Student: The target is a DUF3368 domain-containing protein from the DPANN group: MIISNSSPIIVLGKLGRLDLLKKCCGTVIVPAHVRAEILKKEGAVETLAFQKAVQEKWVLVERVSVHKNLQTSKIGKGEKEAISLAHKKKLVLLLDDDVARSYASMLNVEAHGTLFILYRSHAKKIITKNEAKHLLDTMISQGFYLSTEVYARFIETL

The starting minibinder is: MSESAWLDVAQFLLEAASEQGDREFLAAFARRFRRRVRRERRRMTRRERFRARAIARRLRRILNR

A model of the two together, with the target as the first chain:
């Protein structure tokens, strides 16, 4: 069971591989504002995949009050809610933005990015090394940013 | 190269929790911040180390330690 922000769901949804999230993490909880963010692109493939996951009851939507020490921070509202929900539930958080991940760390929330799902899927033998590389290359072509250093390290550790 | 986003975050949380009078948060935060500084020290610039010491001094004054 894990908390997720918008980005990991959107990225995996665009890859047609939202199933990896279920297979690696089981039940996924998103805060209400994260659901609202994902639903903005009506009819998009990632939006339809997300809606199906909610209908199938392995993605759950929950309301949360933002942690008082995050209220005035400049991170997005979805990020504030995701960090606050993970802090309250003492669950791992999926979150890509570096600044938001720093807030999570300082609130003692264990956070991982979308690359963690690819790595874990390979480690669990759900995908092959070649599939993991292909998915990563496709994510980058779709606009997912990572440094050359992180890319090389990911490939080396597969 | 991102200069110390985590130090900016730490400064923000110090200020936000101080304004709230949230001493329990600040005490726990002080422990997590000191742990993070130890982990990052070898990668920190001189300026970043100076900023980290300033934050630590302020936490000590607030917590009376």
């Amino acid at each position: 069971m894990i908390i997720s922000n918008s980005s990991p769901i959107i990225v995996l949804g665009k890859l047609g591989r939202l199933d990896l999230l279920k297979k690696c993490c089981g039940t996924v909880i998103v805060p209400a504002h994260v659901r609202a963010e994902i639903l903005k692109k009506e009819g998009a493939v990632e939006t339809l995949a997300f809606q199906k996951a909610v209908q199938e009851k392995w993605v759950l939507v929950e309301r949360v009050s933002v942690h008082k020490n995050l209220q005035t921070s400049k991170i997005g509202k979805g990020e504030k809610e995701a960090i606050s929900l993970a802090h309250k539930k003492k669950l791992v958080l999926l979150l890509d933005d570096d600044v938001a991940r720093s807030y999570a760390s300082m609130l003692n929330v264990e956070a991982h990015g979308t690359l963690f799902i690819l790595y874990r899927s390979h480690a669990k033998k759900i995908i092959t090394k070649n599939e993991a590389k292909h998915l990563l290359d496709t994510m980058i072509s779709q606009g997912f940013y990572l440094s050359t250093e992180v890319y090389a390290r990911f490939i080396e550790t597969l | 190269m991102s200069e110390s986003a985590w130090l900016d975050v730490a400064q923000f949380l110090l200020e936000a929790a101080s304004e709230q009078g949230d001493r329990e948060f600040l005490a726990a935060f002080a422990r997590r911040f000191r742990r993070r500084v130890r982990r990052e020290r070898r990668r920190m610039t001189r300026r970043e180390r100076f900023r980290a010491r300033a934050i630590a001094r302020r936490l000590r004054r607030i917590l009376n330690r």

Tutor: Every structure and outcome here is predicted; nothing comes from measurement.

Student: Is the binder edit F50R something I'd regret ordering, binding-wise?

Tutor: Not really; predicted binding is about the same. Neither Phe50 nor its replacement, on the binder's third helix, keeps any contact with the target. The starting design remains the incumbent.

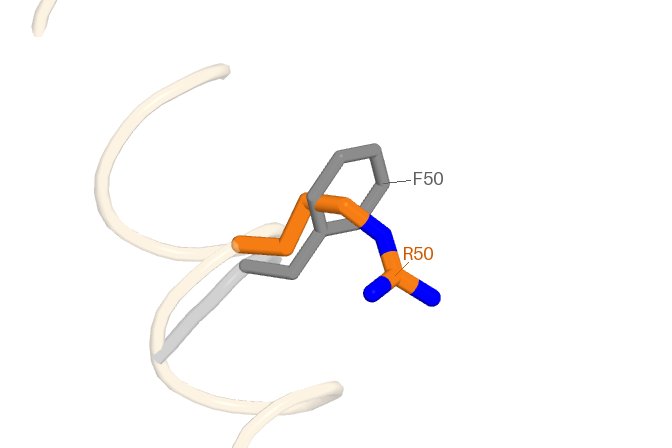
F50R, with the old side chain gray and the new one orange; target residues, blue in other close-ups, are too distant to appear. In every panel, a dashed line is a polar contact in that particular model; some don't hold up in repeat predictions, and the text doesn't count them.

Student: How does R32W change affinity for the target?

Tutor: It probably lowers it. Arg32, on the binder's second helix, hydrogen-bonds to the target's Met106 backbone and rests against Met106, Leu107 and Asn108. With tryptophan, no reliable binding arrangement emerges, perhaps because the rigid ring fits poorly. Arg32 stays.

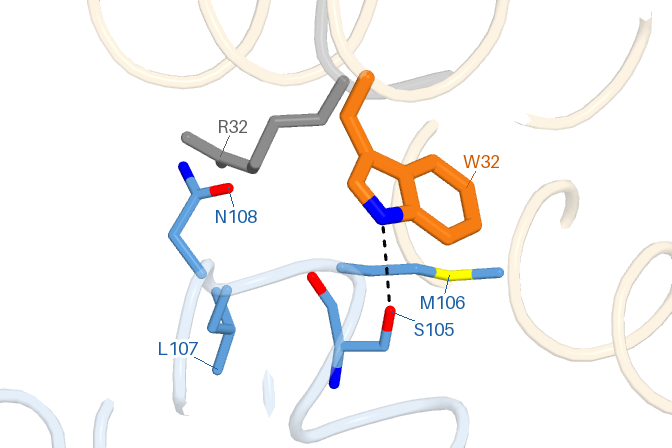
R32W beside the target's Met106, Leu107 and Asn108.

Student: Describe the change in predicted affinity resulting from F33T.

Tutor: Predicted affinity falls. The binder's second-helix Phe33 only grazes the target's Met106, yet threonine leaves the binder's placement uncertain. So faint a contact hardly explains the loss. The edit is dropped.

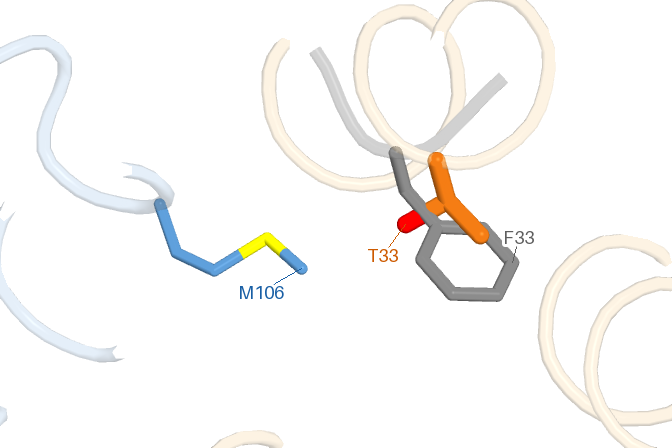
F33T laid onto the earlier pose, near the target's Met106.

Student: What's the predicted effect of Q20N on binding?

Tutor: Positive, and strongly so. Gln20, on the binder's first helix, merely brushes the target's Lys68 and Asn69. Asparagine hydrogen-bonds to both Asn69 and the Lys68 backbone, so being one carbon shorter seems to position the amide better. This becomes the incumbent.

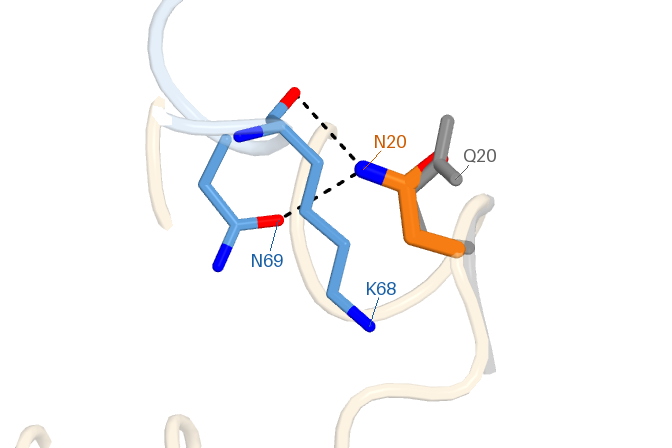
Q20N with the target's Lys68 and Asn69.

Student: Would I regret ordering A16S?

Tutor: Probably; modelled binding gets worse. The binder's first-helix Ala16 sits against the target's Asn69. Serine keeps that contact and adds a hydrogen bond to Asn69's backbone, which may not repay the cost of stripping water from its hydroxyl. Alanine stays.

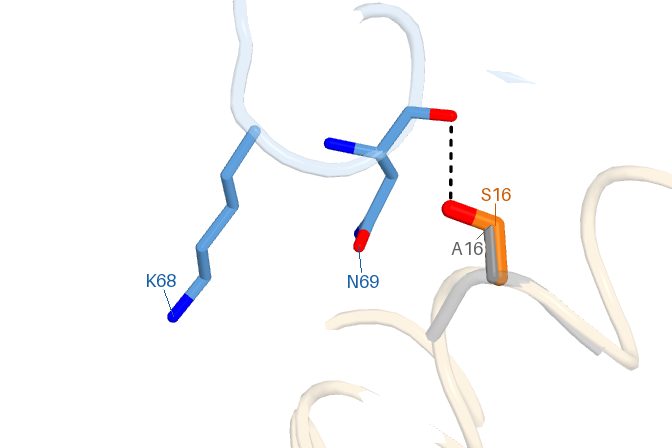
A16S near the target's Lys68 and Asn69.

Student: How does F25Y change affinity?

Tutor: It is predicted to lower it sharply. Phe25, on the binder's second helix, nestles against the target's His67, Asn69 and Leu107. Tyrosine yields no trustworthy complex, suggesting that this spot cannot accommodate the extra hydroxyl. Phenylalanine stays.

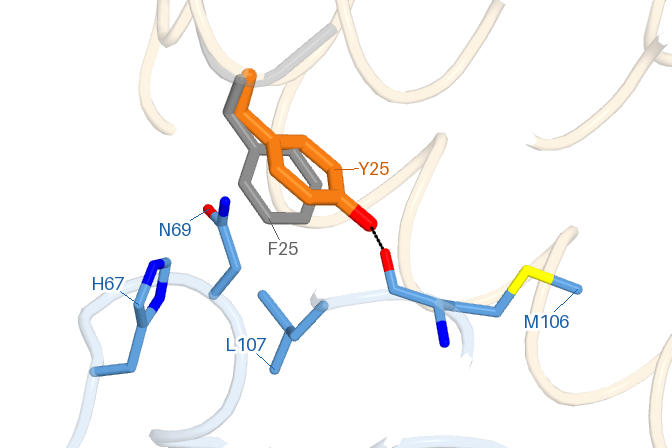
F25Y among the target's His67, Asn69, Met106 and Leu107.

Student: Describe what R32M does to predicted affinity.

Tutor: It holds steady. Methionine touches only the target's Asn108, giving up arginine's backbone hydrogen bond and its contacts with Met106 and Leu107. Those interactions therefore look dispensable. The incumbent is unchanged.

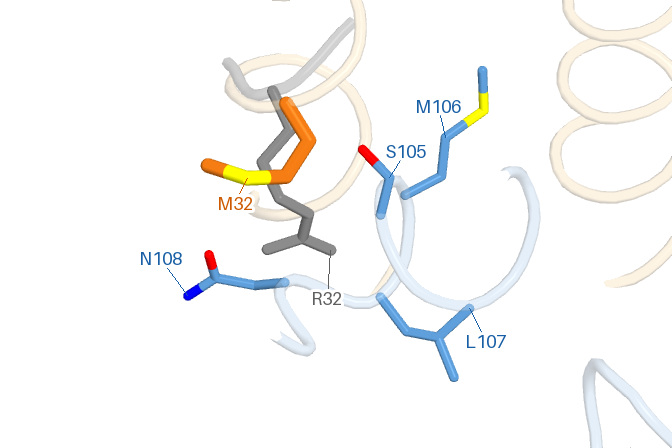
R32M alongside target residues Ser105 through Asn108.

Student: What's the expected effect of R32S on binding?

Tutor: Positive. Of arginine's contacts, serine retains only the packing against the target's Met106. However, the binder's Phe33 and Arg36 now settle onto Met106, and its Arg35 hydrogen-bonds to the target's Asn108, although its Asn20 loses the bond to the target's Lys68 backbone. A small residue may let the second helix seat itself as arginine, methionine and tryptophan cannot. R32S joins Q20N in the incumbent.

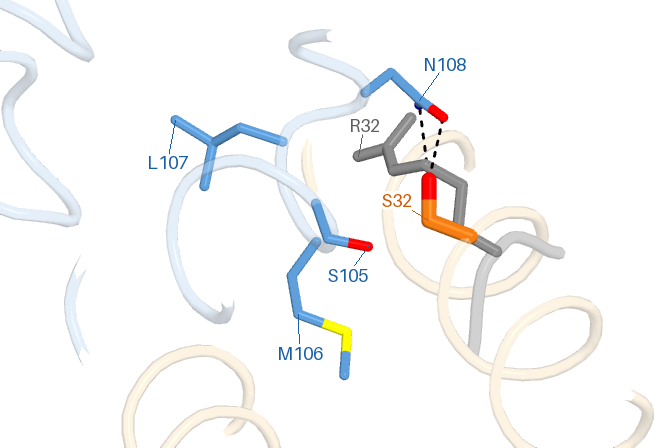
R32S facing target residues Ser105 through Asn108.

Student: Is F12Y an order I'd regret?

Tutor: Not really; computed binding is essentially unchanged. Either ring, on the binder's first helix, lies against the target's Thr72, Ser73 and Tyr103. Tyrosine adds hydrogen bonds to Thr72 and the backbones of the target's Asn69, Thr72 and Ser73, while the binder's Leu13 loses contact with Asn69. The new bonds may simply replace bonds to water. Phe12 stays.

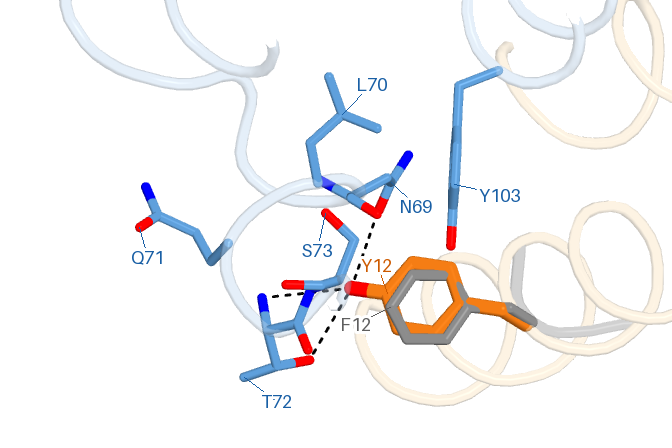
F12Y with the target's Asn69, Thr72, Ser73 and Tyr103.

Student: How does R36H change affinity for the target?

Tutor: It is expected to lower it greatly. The binder's second-helix Arg36 leans on the target's Met106, whereas histidine makes no lasting contact. The binder's Ser32 and Phe33 also lose Met106, and its Arg35 loses the bond to the target's Asn108. New contacts from the binder's Met1 and Val9 apparently cannot compensate. Arginine's reach seems important, and it stays.

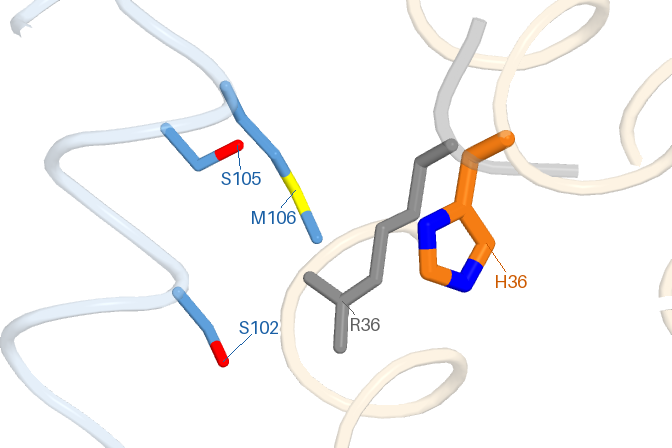
R36H near the target's Ser102, Ser105 and Met106.

Student: Describe the change in predicted affinity with F29L.

Tutor: Predicted affinity rises. Both side chains reach the target's Met106 from the second helix. With leucine, the binder's Ala10 also meets Met106, and its Ser32 hydrogen-bonds to that residue's backbone. The smaller hydrophobic group plausibly lets both helices close in. The incumbent now carries Q20N/F29L/R32S.

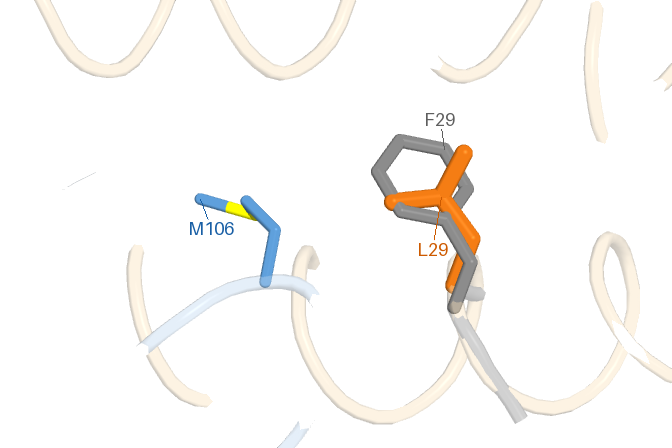
F29L next to the target's Met106.

Student: What's the modelled effect of L13D on binding?

Tutor: Negative, severely. Leu13, on the binder's first helix, contacts the target's Asn69, Tyr103, Met106 and Leu107. With aspartate the binder cannot be placed reliably, likely because burying a charge in this largely nonpolar patch is costly. Leucine stays.

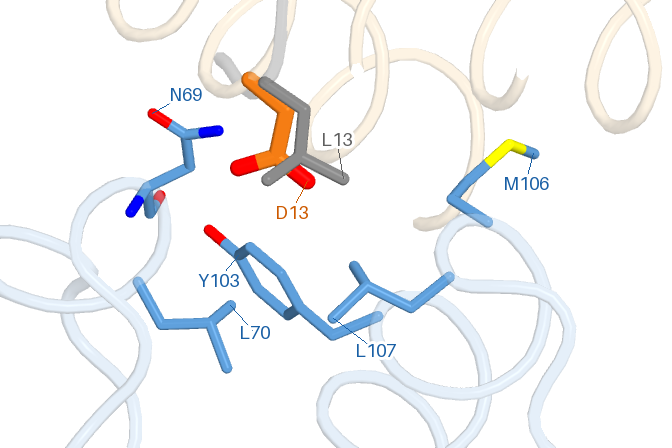
L13D overlaid on the earlier pose, with the target's Asn69, Tyr103, Met106 and Leu107.

Student: Would I regret ordering W6Q?

Tutor: Probably; predicted binding gets much worse. The binder's first-helix Trp6 presses on the target's Met106, while glutamine only skims Ser102 and Met106. The binder's Leu13 and Arg36 also lose contacts, though its Met1 gains some. A broad ring seems better suited to covering methionine. Trp6 stays.

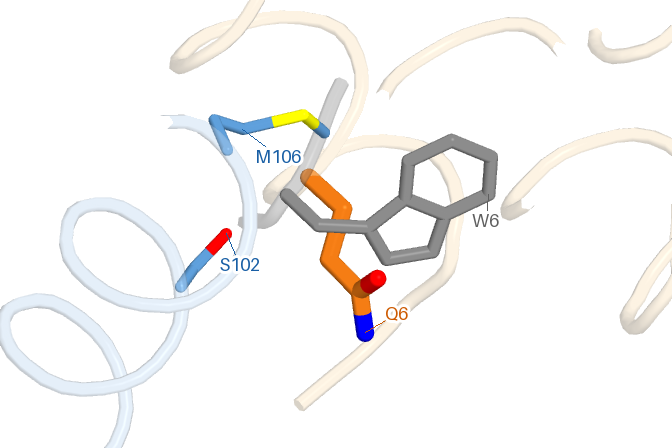
W6Q beside the target's Ser102 and Met106.

Student: How does F33H change affinity?

Tutor: Expected affinity drops steeply. The incumbent's Phe33 rests on the target's Met106, which histidine scarcely reaches. Together with the threonine trial, this suggests that smaller, more polar residues suit the position poorly. The incumbent stands.

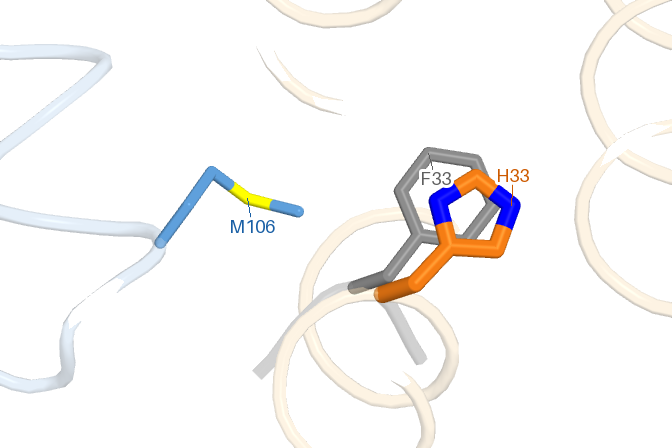
F33H with the target's Met106.

Student: Describe how predicted affinity responds to N20W.

Tutor: It falls a long way. The binder's Asn20 hydrogen-bonds to the target's Asn69, and tryptophan gives no dependable bound structure. Since glutamine also trails asparagine, the position appears to favor a short polar group. Asn20 stays.

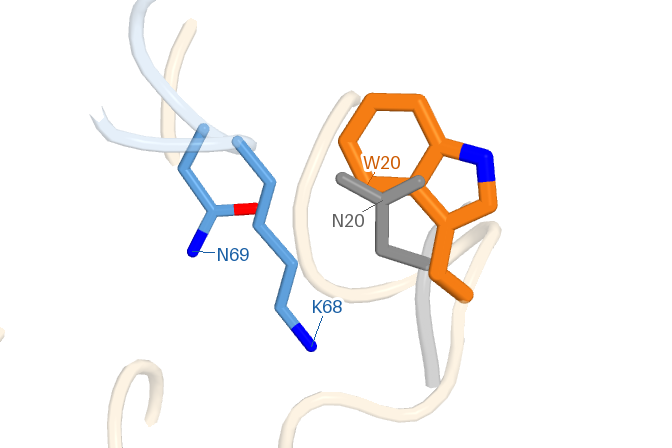
N20W superimposed on the earlier pose, by the target's Lys68 and Asn69.

Student: What's the computed effect of V9A on binding?

Tutor: Neutral. Alanine preserves valine's contacts from the first helix to the target's Ser102 and Tyr103. The binder's Arg36 gains a hydrogen bond to the target's Ser105, while its Trp6 and Phe33 come off the target's Met106, possibly an even trade. Val9 stays.

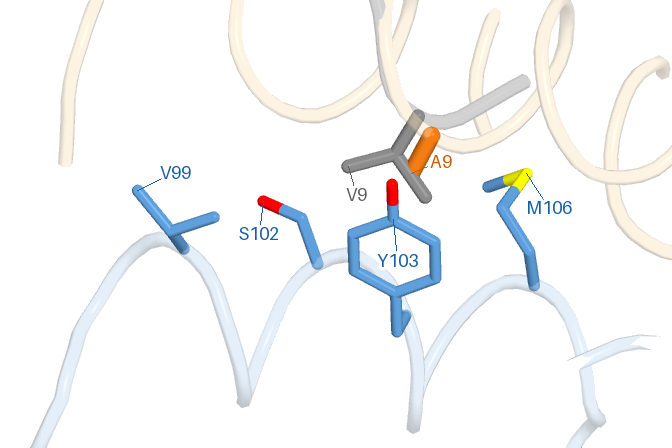
V9A near the target's Val99, Ser102, Tyr103 and Met106.

Student: Is F25G something I'd regret ordering?

Tutor: Probably; modelled binding is far worse. The ring that lay against the target's His67, Asn69 and Leu107 is gone, and the binder docks differently, its Gly25 just grazing the target's Thr148 and Glu149. Glycine likely removes an anchor and may loosen the helix. The edit is discarded.

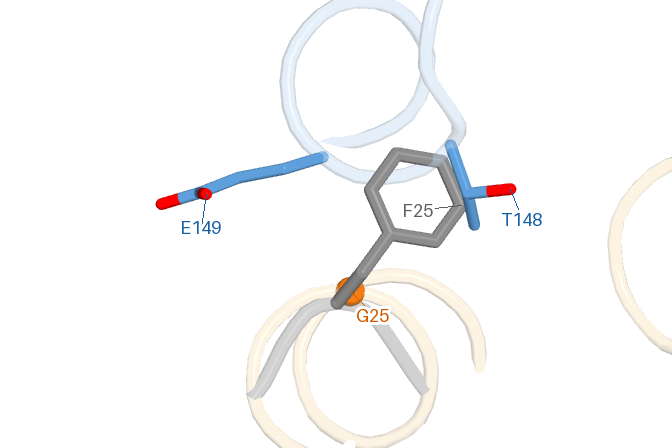
F25G with the old binder laid onto the new pose, near the target's Thr148 and Glu149.

Student: How does M1P change affinity?

Tutor: It is predicted to leave it about the same. In the loop that starts the binder, neither methionine nor proline holds a contact with the target. The incumbent stands.

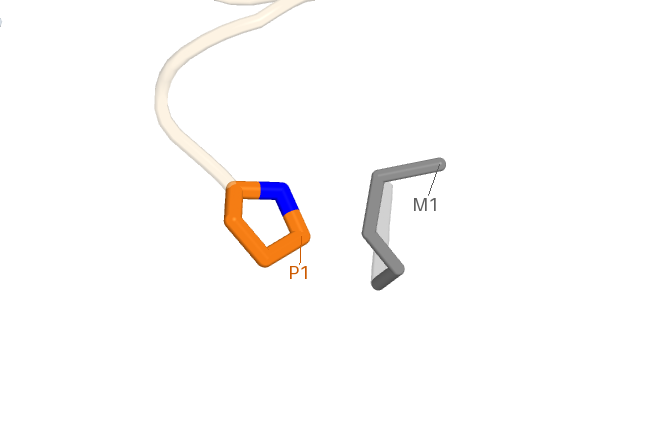
M1P with the old binder laid onto the new pose and no target residue near enough to draw.

Student: Which design comes out best?

Tutor: Q20N/F29L/R32S, which has a confidently modelled interface and is predicted to bind far better than the start: MSESAWLDVAQFLLEAASENGDREFLAALARSFRRRVRRERRRMTRRERFRARAIARRLRRILNR

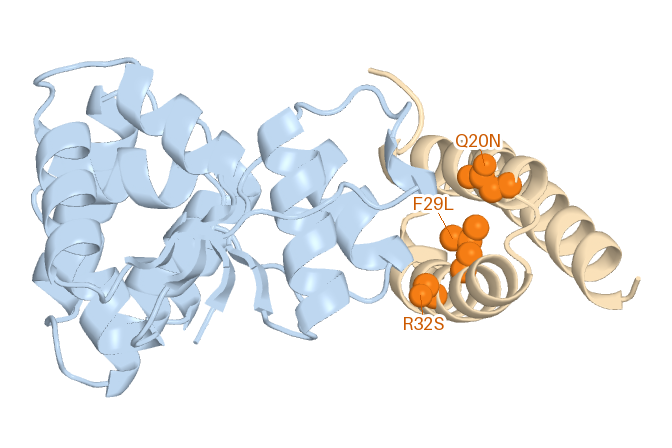
The final complex, with the target pale blue, the binder pale orange and side chains that differ from the start as orange spheres.

Student: What does this target want from a binder?

Tutor: The predictions favor surrounding the target's Met106 with nonpolar side chains, here the binder's Trp6, Ala10, Leu13, Leu29 and Phe33, plus the long arm of its Arg36. Fit seems to matter more than bulk: leucine beats phenylalanine at binder position 29, and serine beats arginine at 32.

Around the target's Asn69, they favor phenylalanine at binder position 25, alanine at 16 and a short amide at 20. The binder's Asp22 forms a salt bridge with the target's Lys68, though no trial tests it. Binder position 12 accepts phenylalanine or tyrosine, and 9 valine or alanine.

They disfavor charge at binder position 13, tryptophan at 20 or 32, tyrosine or glycine at 25, histidine at 36, and smaller polar replacements at 6 or 33. As A16S and F12Y show, extra hydrogen bonds need not improve predicted binding.